# Exploring a minibinder for a RelE/ParE family toxin

The target is a type II toxin-antitoxin system RelE/ParE family toxin from Aquidulcibacter.

Target sequence: MKLSWTHQAFGDREAILDHIARDNAIAAVETDDLIVAAVENLLVFPMMGRLGRVAGTRELVVAKSDYIVAYRLADQHQEVVILCVIHGAQQWPEMME

Starting binder: IRAAVDALIDRINAFLAANDINALDYPELQSIAQELIEIKANGLRGVTPEQVRDLPERFRRFLEEFERAQ

This is the structural model for those sequences.
Amino acid sequence: MKLSWTHQAFGDREAILDHIARDNAIAAVETDDLIVAAVENLLVFPMMGRLGRVAGTRELVVAKSDYIVAYRLADQHQEVVILCVIHGAQQWPEMME
Amino acid sequence: IRAAVDALIDRINAFLAANDINALDYPELQSIAQELIEIKANGLRGVTPEQVRDLPERFRRFLEEFERAQ
Repeated sequence: MKLSWTHQAFGDREAILDHIARDNAIAAVETDDLIVAAVENLLVFPMMGRLGRVAGTRELVVAKSDYIVAYRLADQHQEVVILCVIHGAQQWPEMME
Repeated sequence: IRAAVDALIDRINAFLAANDINALDYPELQSIAQELIEIKANGLRGVTPEQVRDLPERFRRFLEEFERAQ
């Protein structure tokens, strides 16, 4: 099972970290740790996310946070591709790739 | 023991694929999944006889409750 992060998804992590760290550096690290741990669990349970709002994607709610990870399965479900990370109240990107 | 752990993981993934649920709404399922994640991370070294016996039964009970609630 392989894990890949798109450029967008990696950028989303950095933006989330930077945003939170302006007010609370410990909370920023804790939030990023929750996101990473949730994503790594997909290597055991790739179906843990619900079917996503965009066809062909899934969405994993990151426990103890307000964040959602959008991902897709590739290579006959042997690869998890992390597409983006968004705040649960935000509009889903229309052109997720 | 490996086959039993992998078979349970496969059963849970099949359930999740067949049912569009938010797993956070189901604490028993999350607990079972987390224990299996930890077992896999430790290369099966942390597996206890109680877990091998108990985890499949806990998942079966979860399924019964889930099916009852529809």

Every structure and every effect on binding described here is computed, not measured.

## Round 1: I9L and N13K

Incorporating I9L and N13K is predicted to reduce affinity sharply. In the parent, the best design so far, both positions lie in helix 1. I9 rests against target V44 and F45, while N13 touches F45 and hydrogen-bonds to the V44 backbone. Lysine may be too long to reproduce that bond, but the variant cannot be placed reliably, so the cause is uncertain.

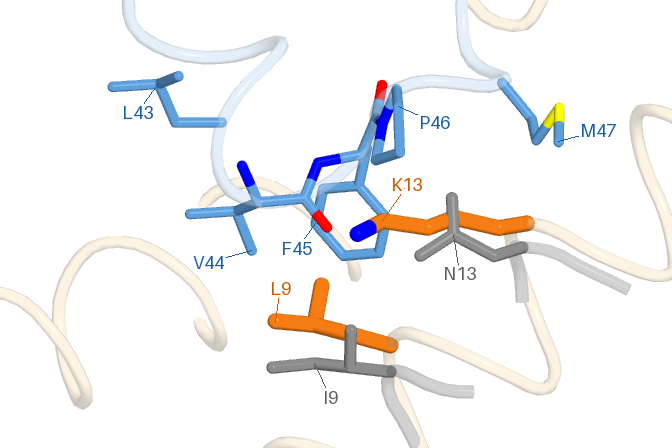
I9L and N13K laid onto the parent's pose near target V44, F45 and M47, with old side chains gray, new ones orange and target residues blue. Only one of the repeated predictions is pictured each time, with dashes for its possible hydrogen bonds; the description keeps to bonds found in a majority of the models.

## Round 2: I9F and I21H

Compared with the parent, the binder carrying I9F and I21H shows a large predicted loss of affinity. F9 still meets target V44 and F45, and H21, in the binder's loop, only grazes target L51. However, the pose shifts: binder N13 loses its hydrogen bond, and binder D20 trades its salt bridge with target R50 for one with R58. The bulkier ring at position 9 may be what displaces the binder.

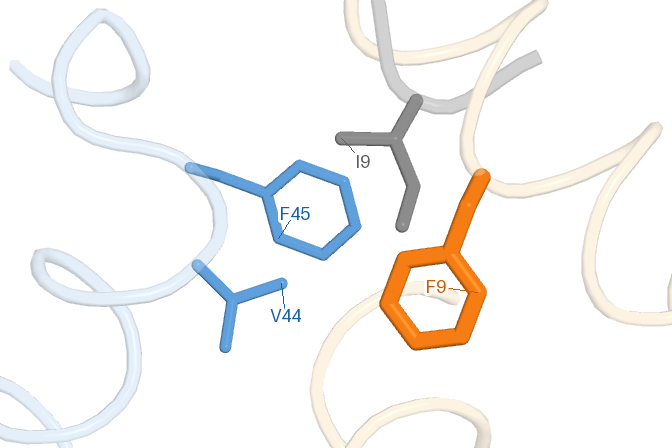
I9F beside target V44 and F45.

## Round 3: N13S, N22V and A33V

For N13S, N22V and A33V, the predicted verdict is a much weaker binder. The substitutions alter the N13 hydrogen-bond site, a loop contact with target R50 and a helix 2 contact with target F45. Serine may be too short to reach the target backbone, though no trustworthy pose emerges to show it.

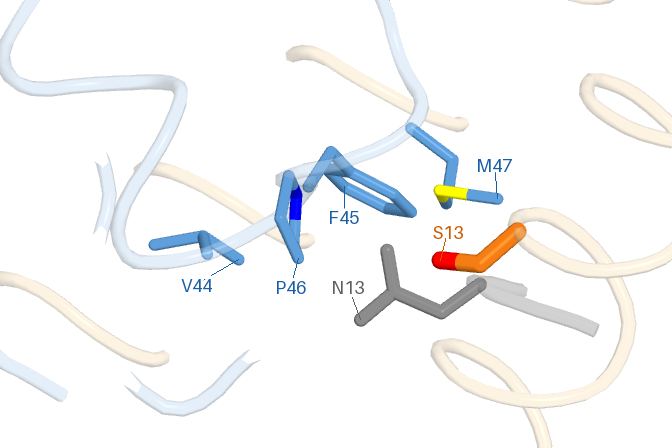
N13S near target V44, F45, P46 and M47.

## Round 4: I21Y and N22F

Introducing I21Y and N22F is expected to lower affinity. Both rings find partners: Y21 reaches target M48, and F22 adds target V61 to the existing R50 contact. Meanwhile, binder D20 loses its hydrogen bond to the target's L51 backbone. The extra packing apparently fails to make up for a disturbed loop.

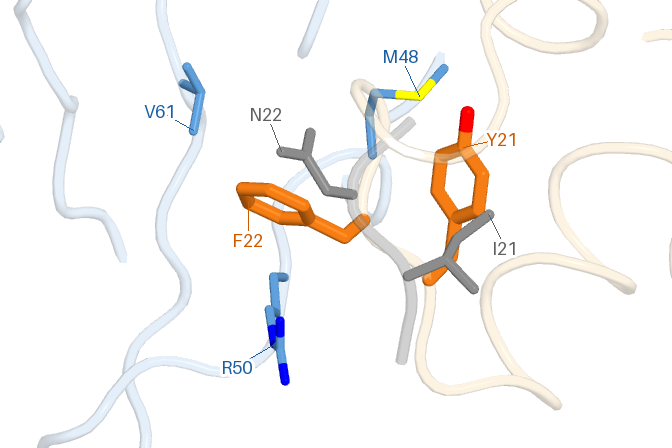
I21Y and N22F with target M48, R50 and V61.

## Round 5: N13D, A33M and I37V

Relative to the parent, N13D, A33M and I37V bring a steep drop in predicted affinity. Aspartate lacks asparagine's hydrogen-bond donor, and valine shortens a helix 2 side chain that spans target N41, V44 and F45. As with the other N13 replacements, the pose is unreliable, and no single substitution can be blamed.

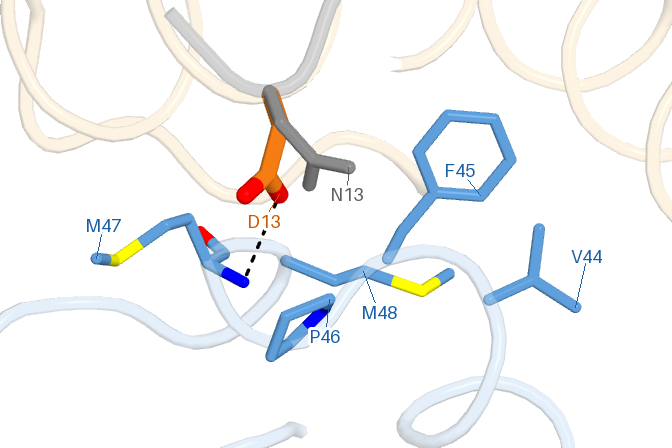
N13D near target V44, F45 and M47.

## Round 6: A23G and Q34L

The A23G and Q34L variant is predicted to be an impaired binder. Loop residue 23 exchanges its packing against target M48 for a backbone-to-backbone hydrogen bond, while position 34 still only brushes target N41. Binder L24 moves from target V61 to M48 and L60, and binder N22 leaves target R50. Glycine's flexibility may let the loop settle less favorably.

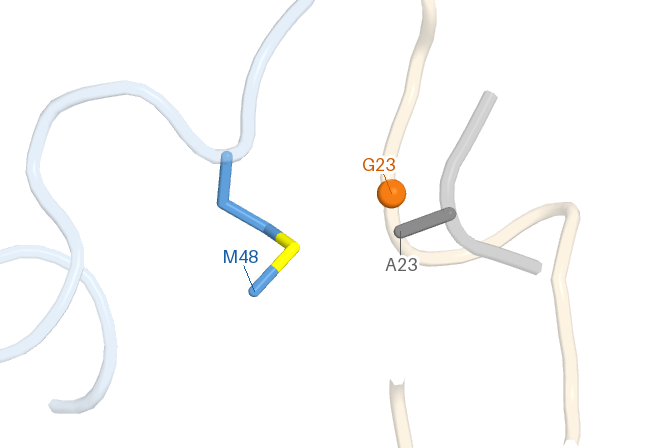
A23G beside target M48.

## Round 7: L16M and A23R

Making L16M and A23R should weaken binding, according to the prediction. M16, in helix 1, keeps leucine's contacts with target M47 and M48, and R23 still meets M48. The salt bridge between binder D20 and target R50 disappears. A new positive charge may be unwelcome near the target's arginines.

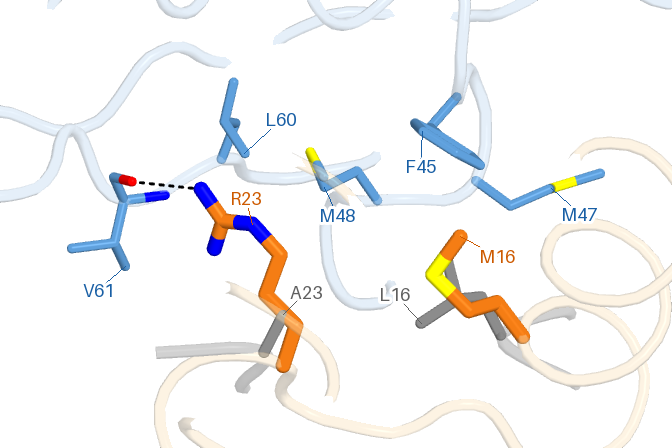
L16M and A23R near target M47, M48 and L60.

## Round 8: I21S and L36Q

Against the parent, I21S and L36Q show a large loss of computed affinity. S21 makes only glancing contact, and Q36 puts a polar amide against target F45, probably a poor substitute for leucine. Binder L16 loses target M48, and binder D20 loses both its salt bridge and its backbone bond to target L51. Binder D25 pairs with target R50 instead.

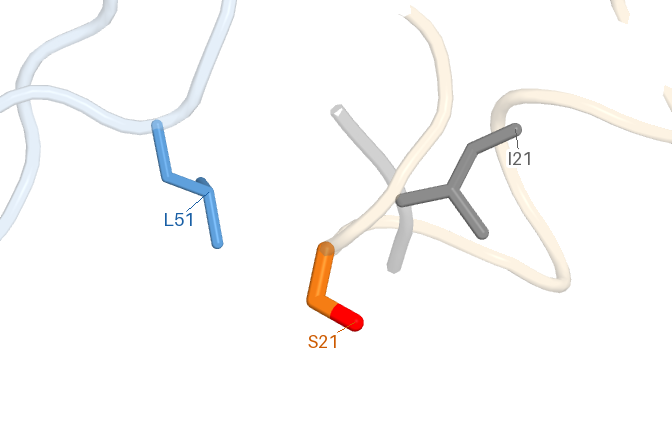
I21S near target L51, with the old binder laid onto the new pose.

## Round 9: L16F and D20N

With L16F and D20N, the predicted verdict is an improved binder, and this becomes the parent. F16 keeps target M47 and M48 and also reaches F45; aromatic rings generally pair well with methionine. N20 gives up the salt bridge with target R50 but retains the L51 backbone bond, so the bridge appears dispensable. Binder N13 also gains a hydrogen bond to the target's M47 backbone.

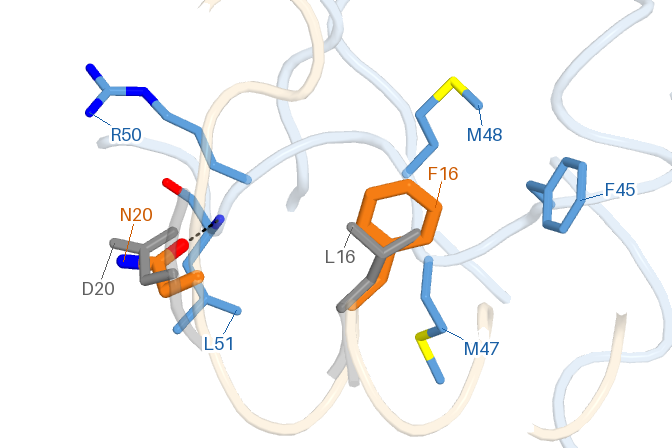
L16F and D20N with target F45, M47, M48, R50 and L51.

## Round 10: L36I and I37R

Incorporating L36I and I37R is predicted to cut affinity severely. I36 stays against target F45. R37 forms a salt bridge with target E40 and a hydrogen bond to N41, but abandons V44 and F45, and binder N13 loses its new bond to M47. Exposed polar contacts are probably poor compensation for uncovering a hydrophobic patch.

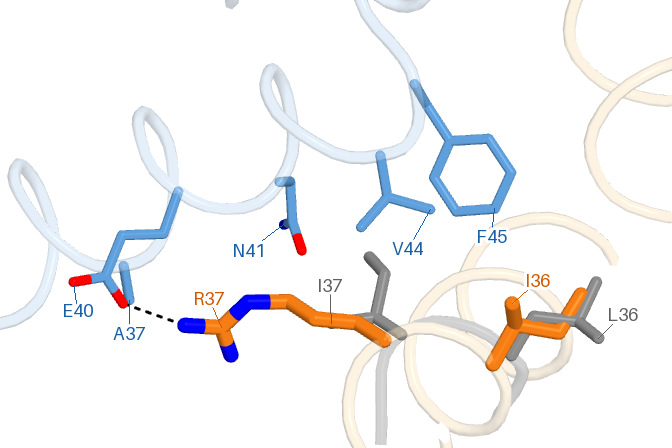
L36I and I37R with target E40, N41, V44 and F45.

## Round 11: F16L, I21V and A23Y

Compared with the parent, the binder carrying F16L, I21V and A23Y gains predicted affinity, and all three are carried forward. Position 16 loses its reach to target F45, and V21 remains peripheral. Y23, however, covers target M48 and L60, where alanine only skimmed M48. Binder N20 adds a backbone hydrogen bond to target R50. The tyrosine is the likeliest contributor, although it is not tested alone.

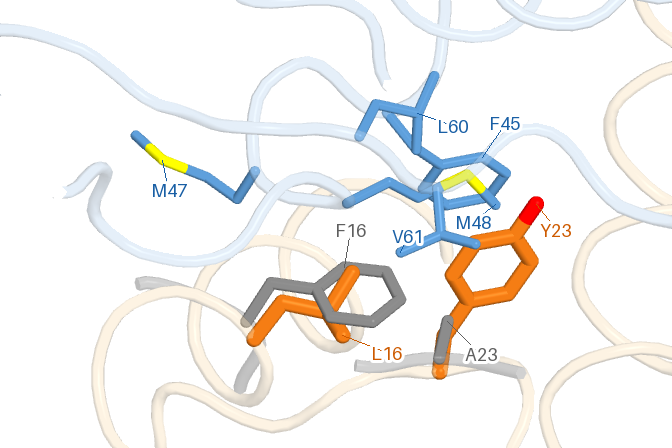
F16L and A23Y near target M47, M48, L60 and V61.

## Round 12: L16F and A33M

The L16F and A33M variant comes out as a stronger binder in the prediction and becomes the parent. F16 contacts target M47 and M48, as leucine did, while M33 extends beyond target F45 to M48. Binder Y23 gains a hydrogen bond to the target's V61 backbone and binder K40 meets target V44, though binder A17 slips from M47. The larger side chains probably fill the interface better. This also suggests that A33M was not the main problem in round 5.

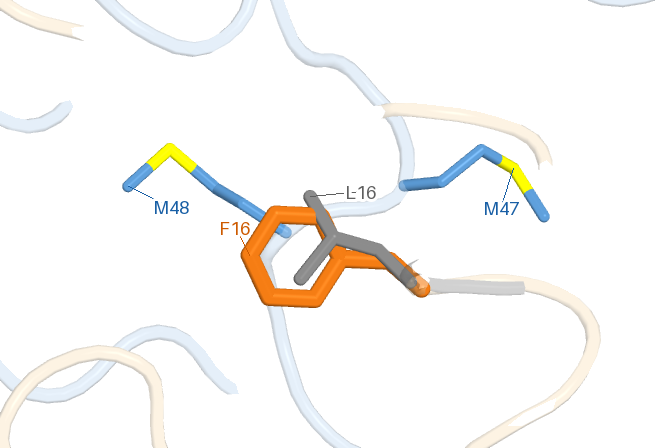
L16F against target M47 and M48.

## Round 13: L24G and M33L

Introducing L24G and M33L is expected to reduce affinity greatly. Glycine removes the loop's contact at this position with target V61 and A63. The shorter L33 keeps target F45 but no longer reaches M48. Both substitutions give up hydrophobic contact, so either could drive the loss.

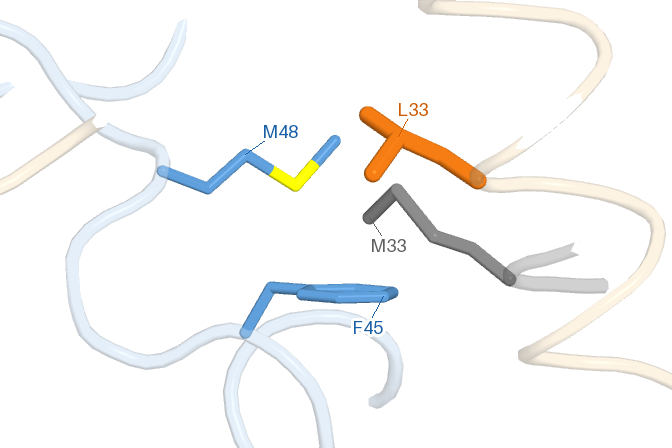
M33L with target F45 and M48.

## Round 14: A17G, I37L and E57D

Relative to the parent, A17G, I37L and E57D leave predicted affinity about the same, and the parent stays. L37 covers target N41, V44 and F45, just as isoleucine does. Binder position 17 sits at the interface's edge, and position 57, in helix 3, has no lasting target contact.

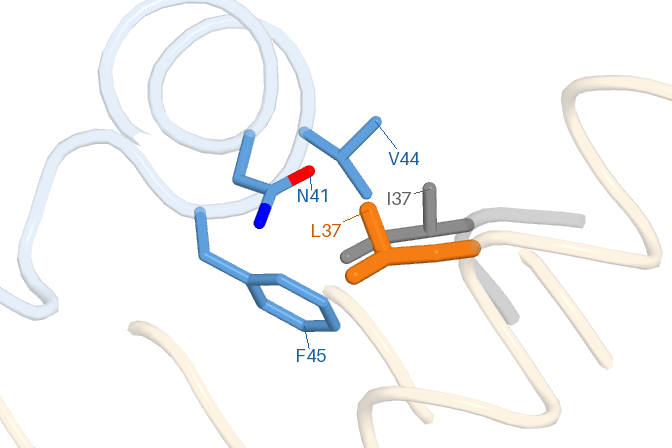
I37L with target N41, V44 and F45.

## Round 15: N20D, Y23F and L24P

For N20D, Y23F and L24P, the predicted verdict is a badly impaired binder. D20 restores the salt bridge with target R50. But F23, lacking tyrosine's hydroxyl, loses the bond to the target's V61 backbone along with the L60 contact. P24 keeps target V61, loses A63 and may constrain the loop. The recovered bridge does not appear to offset these losses.

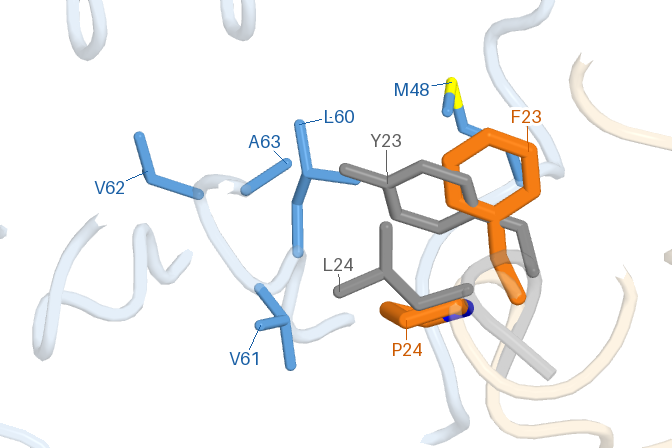
Y23F and L24P near target M48, L60, V61 and A63.

## Round 16: A17G and I37L

Incorporating A17G and I37L is not expected to alter affinity appreciably, so the parent is retained. L37 again preserves isoleucine's contacts, and G17 lies only lightly against target M47 and R58. The match with round 14 suggests that E57D matters little.

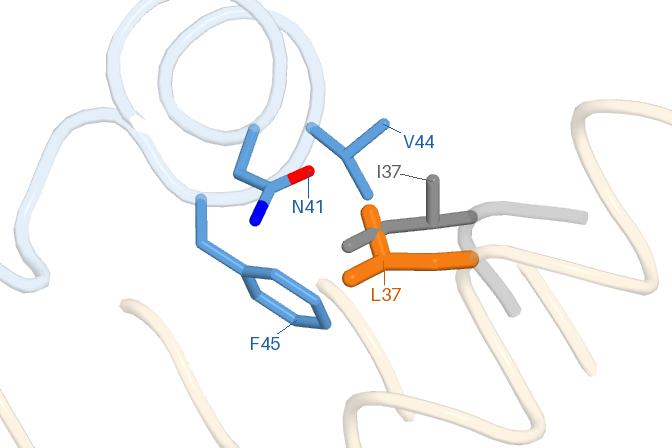
I37L beside target N41, V44 and F45.

## The resulting design

The best design comes from round 12 and carries L16F, D20N, I21V, A23Y and A33M. Its interface is modelled with confidence, and it is predicted to bind far better than the starting binder.

Final binder: IRAAVDALIDRINAFFAANNVNYLDYPELQSIMQELIEIKANGLRGVTPEQVRDLPERFRRFLEEFERAQ

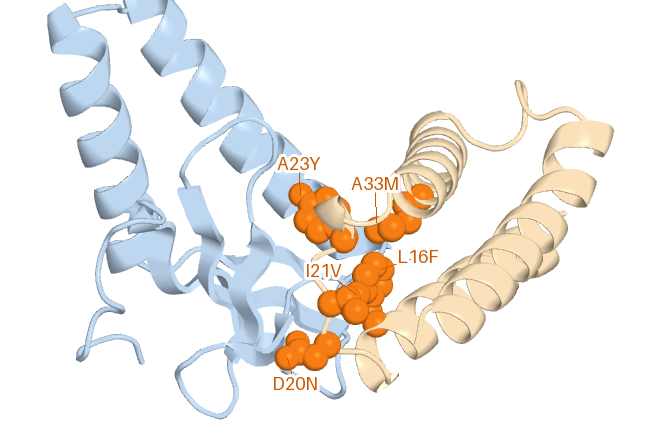
The final complex, with the target pale blue, the binder pale orange and side chains that differ from the start as orange spheres.

## What this target wants

The predictions favor hydrophobic cover over target V44, F45, M47 and M48. Binder I9, I12 and F16 supply it from helix 1, and M33, L36 and I37 from helix 2. Methionine at 33 has the length to reach M48, and leucine appears to serve equally well at 37.

They also favor hydrogen bonds to the target's backbone: binder N13 to V44 and M47, N20 to L51, and Y23 to V61. Y23 and L24 add hydrophobic contact around target L60, V61 and A63, while binder positions 17 and 57 seem tolerant of small changes.

Since substitutions came in groups, the warnings are inferences. The predictions disfavor replacing N13, adding bulk at 9, placing aromatic rings at 21 and 22, putting polar side chains at 36 or 37, and using glycine or proline at 24. Salt bridges do not appear worth the loss of hydrophobic packing or backbone hydrogen bonds.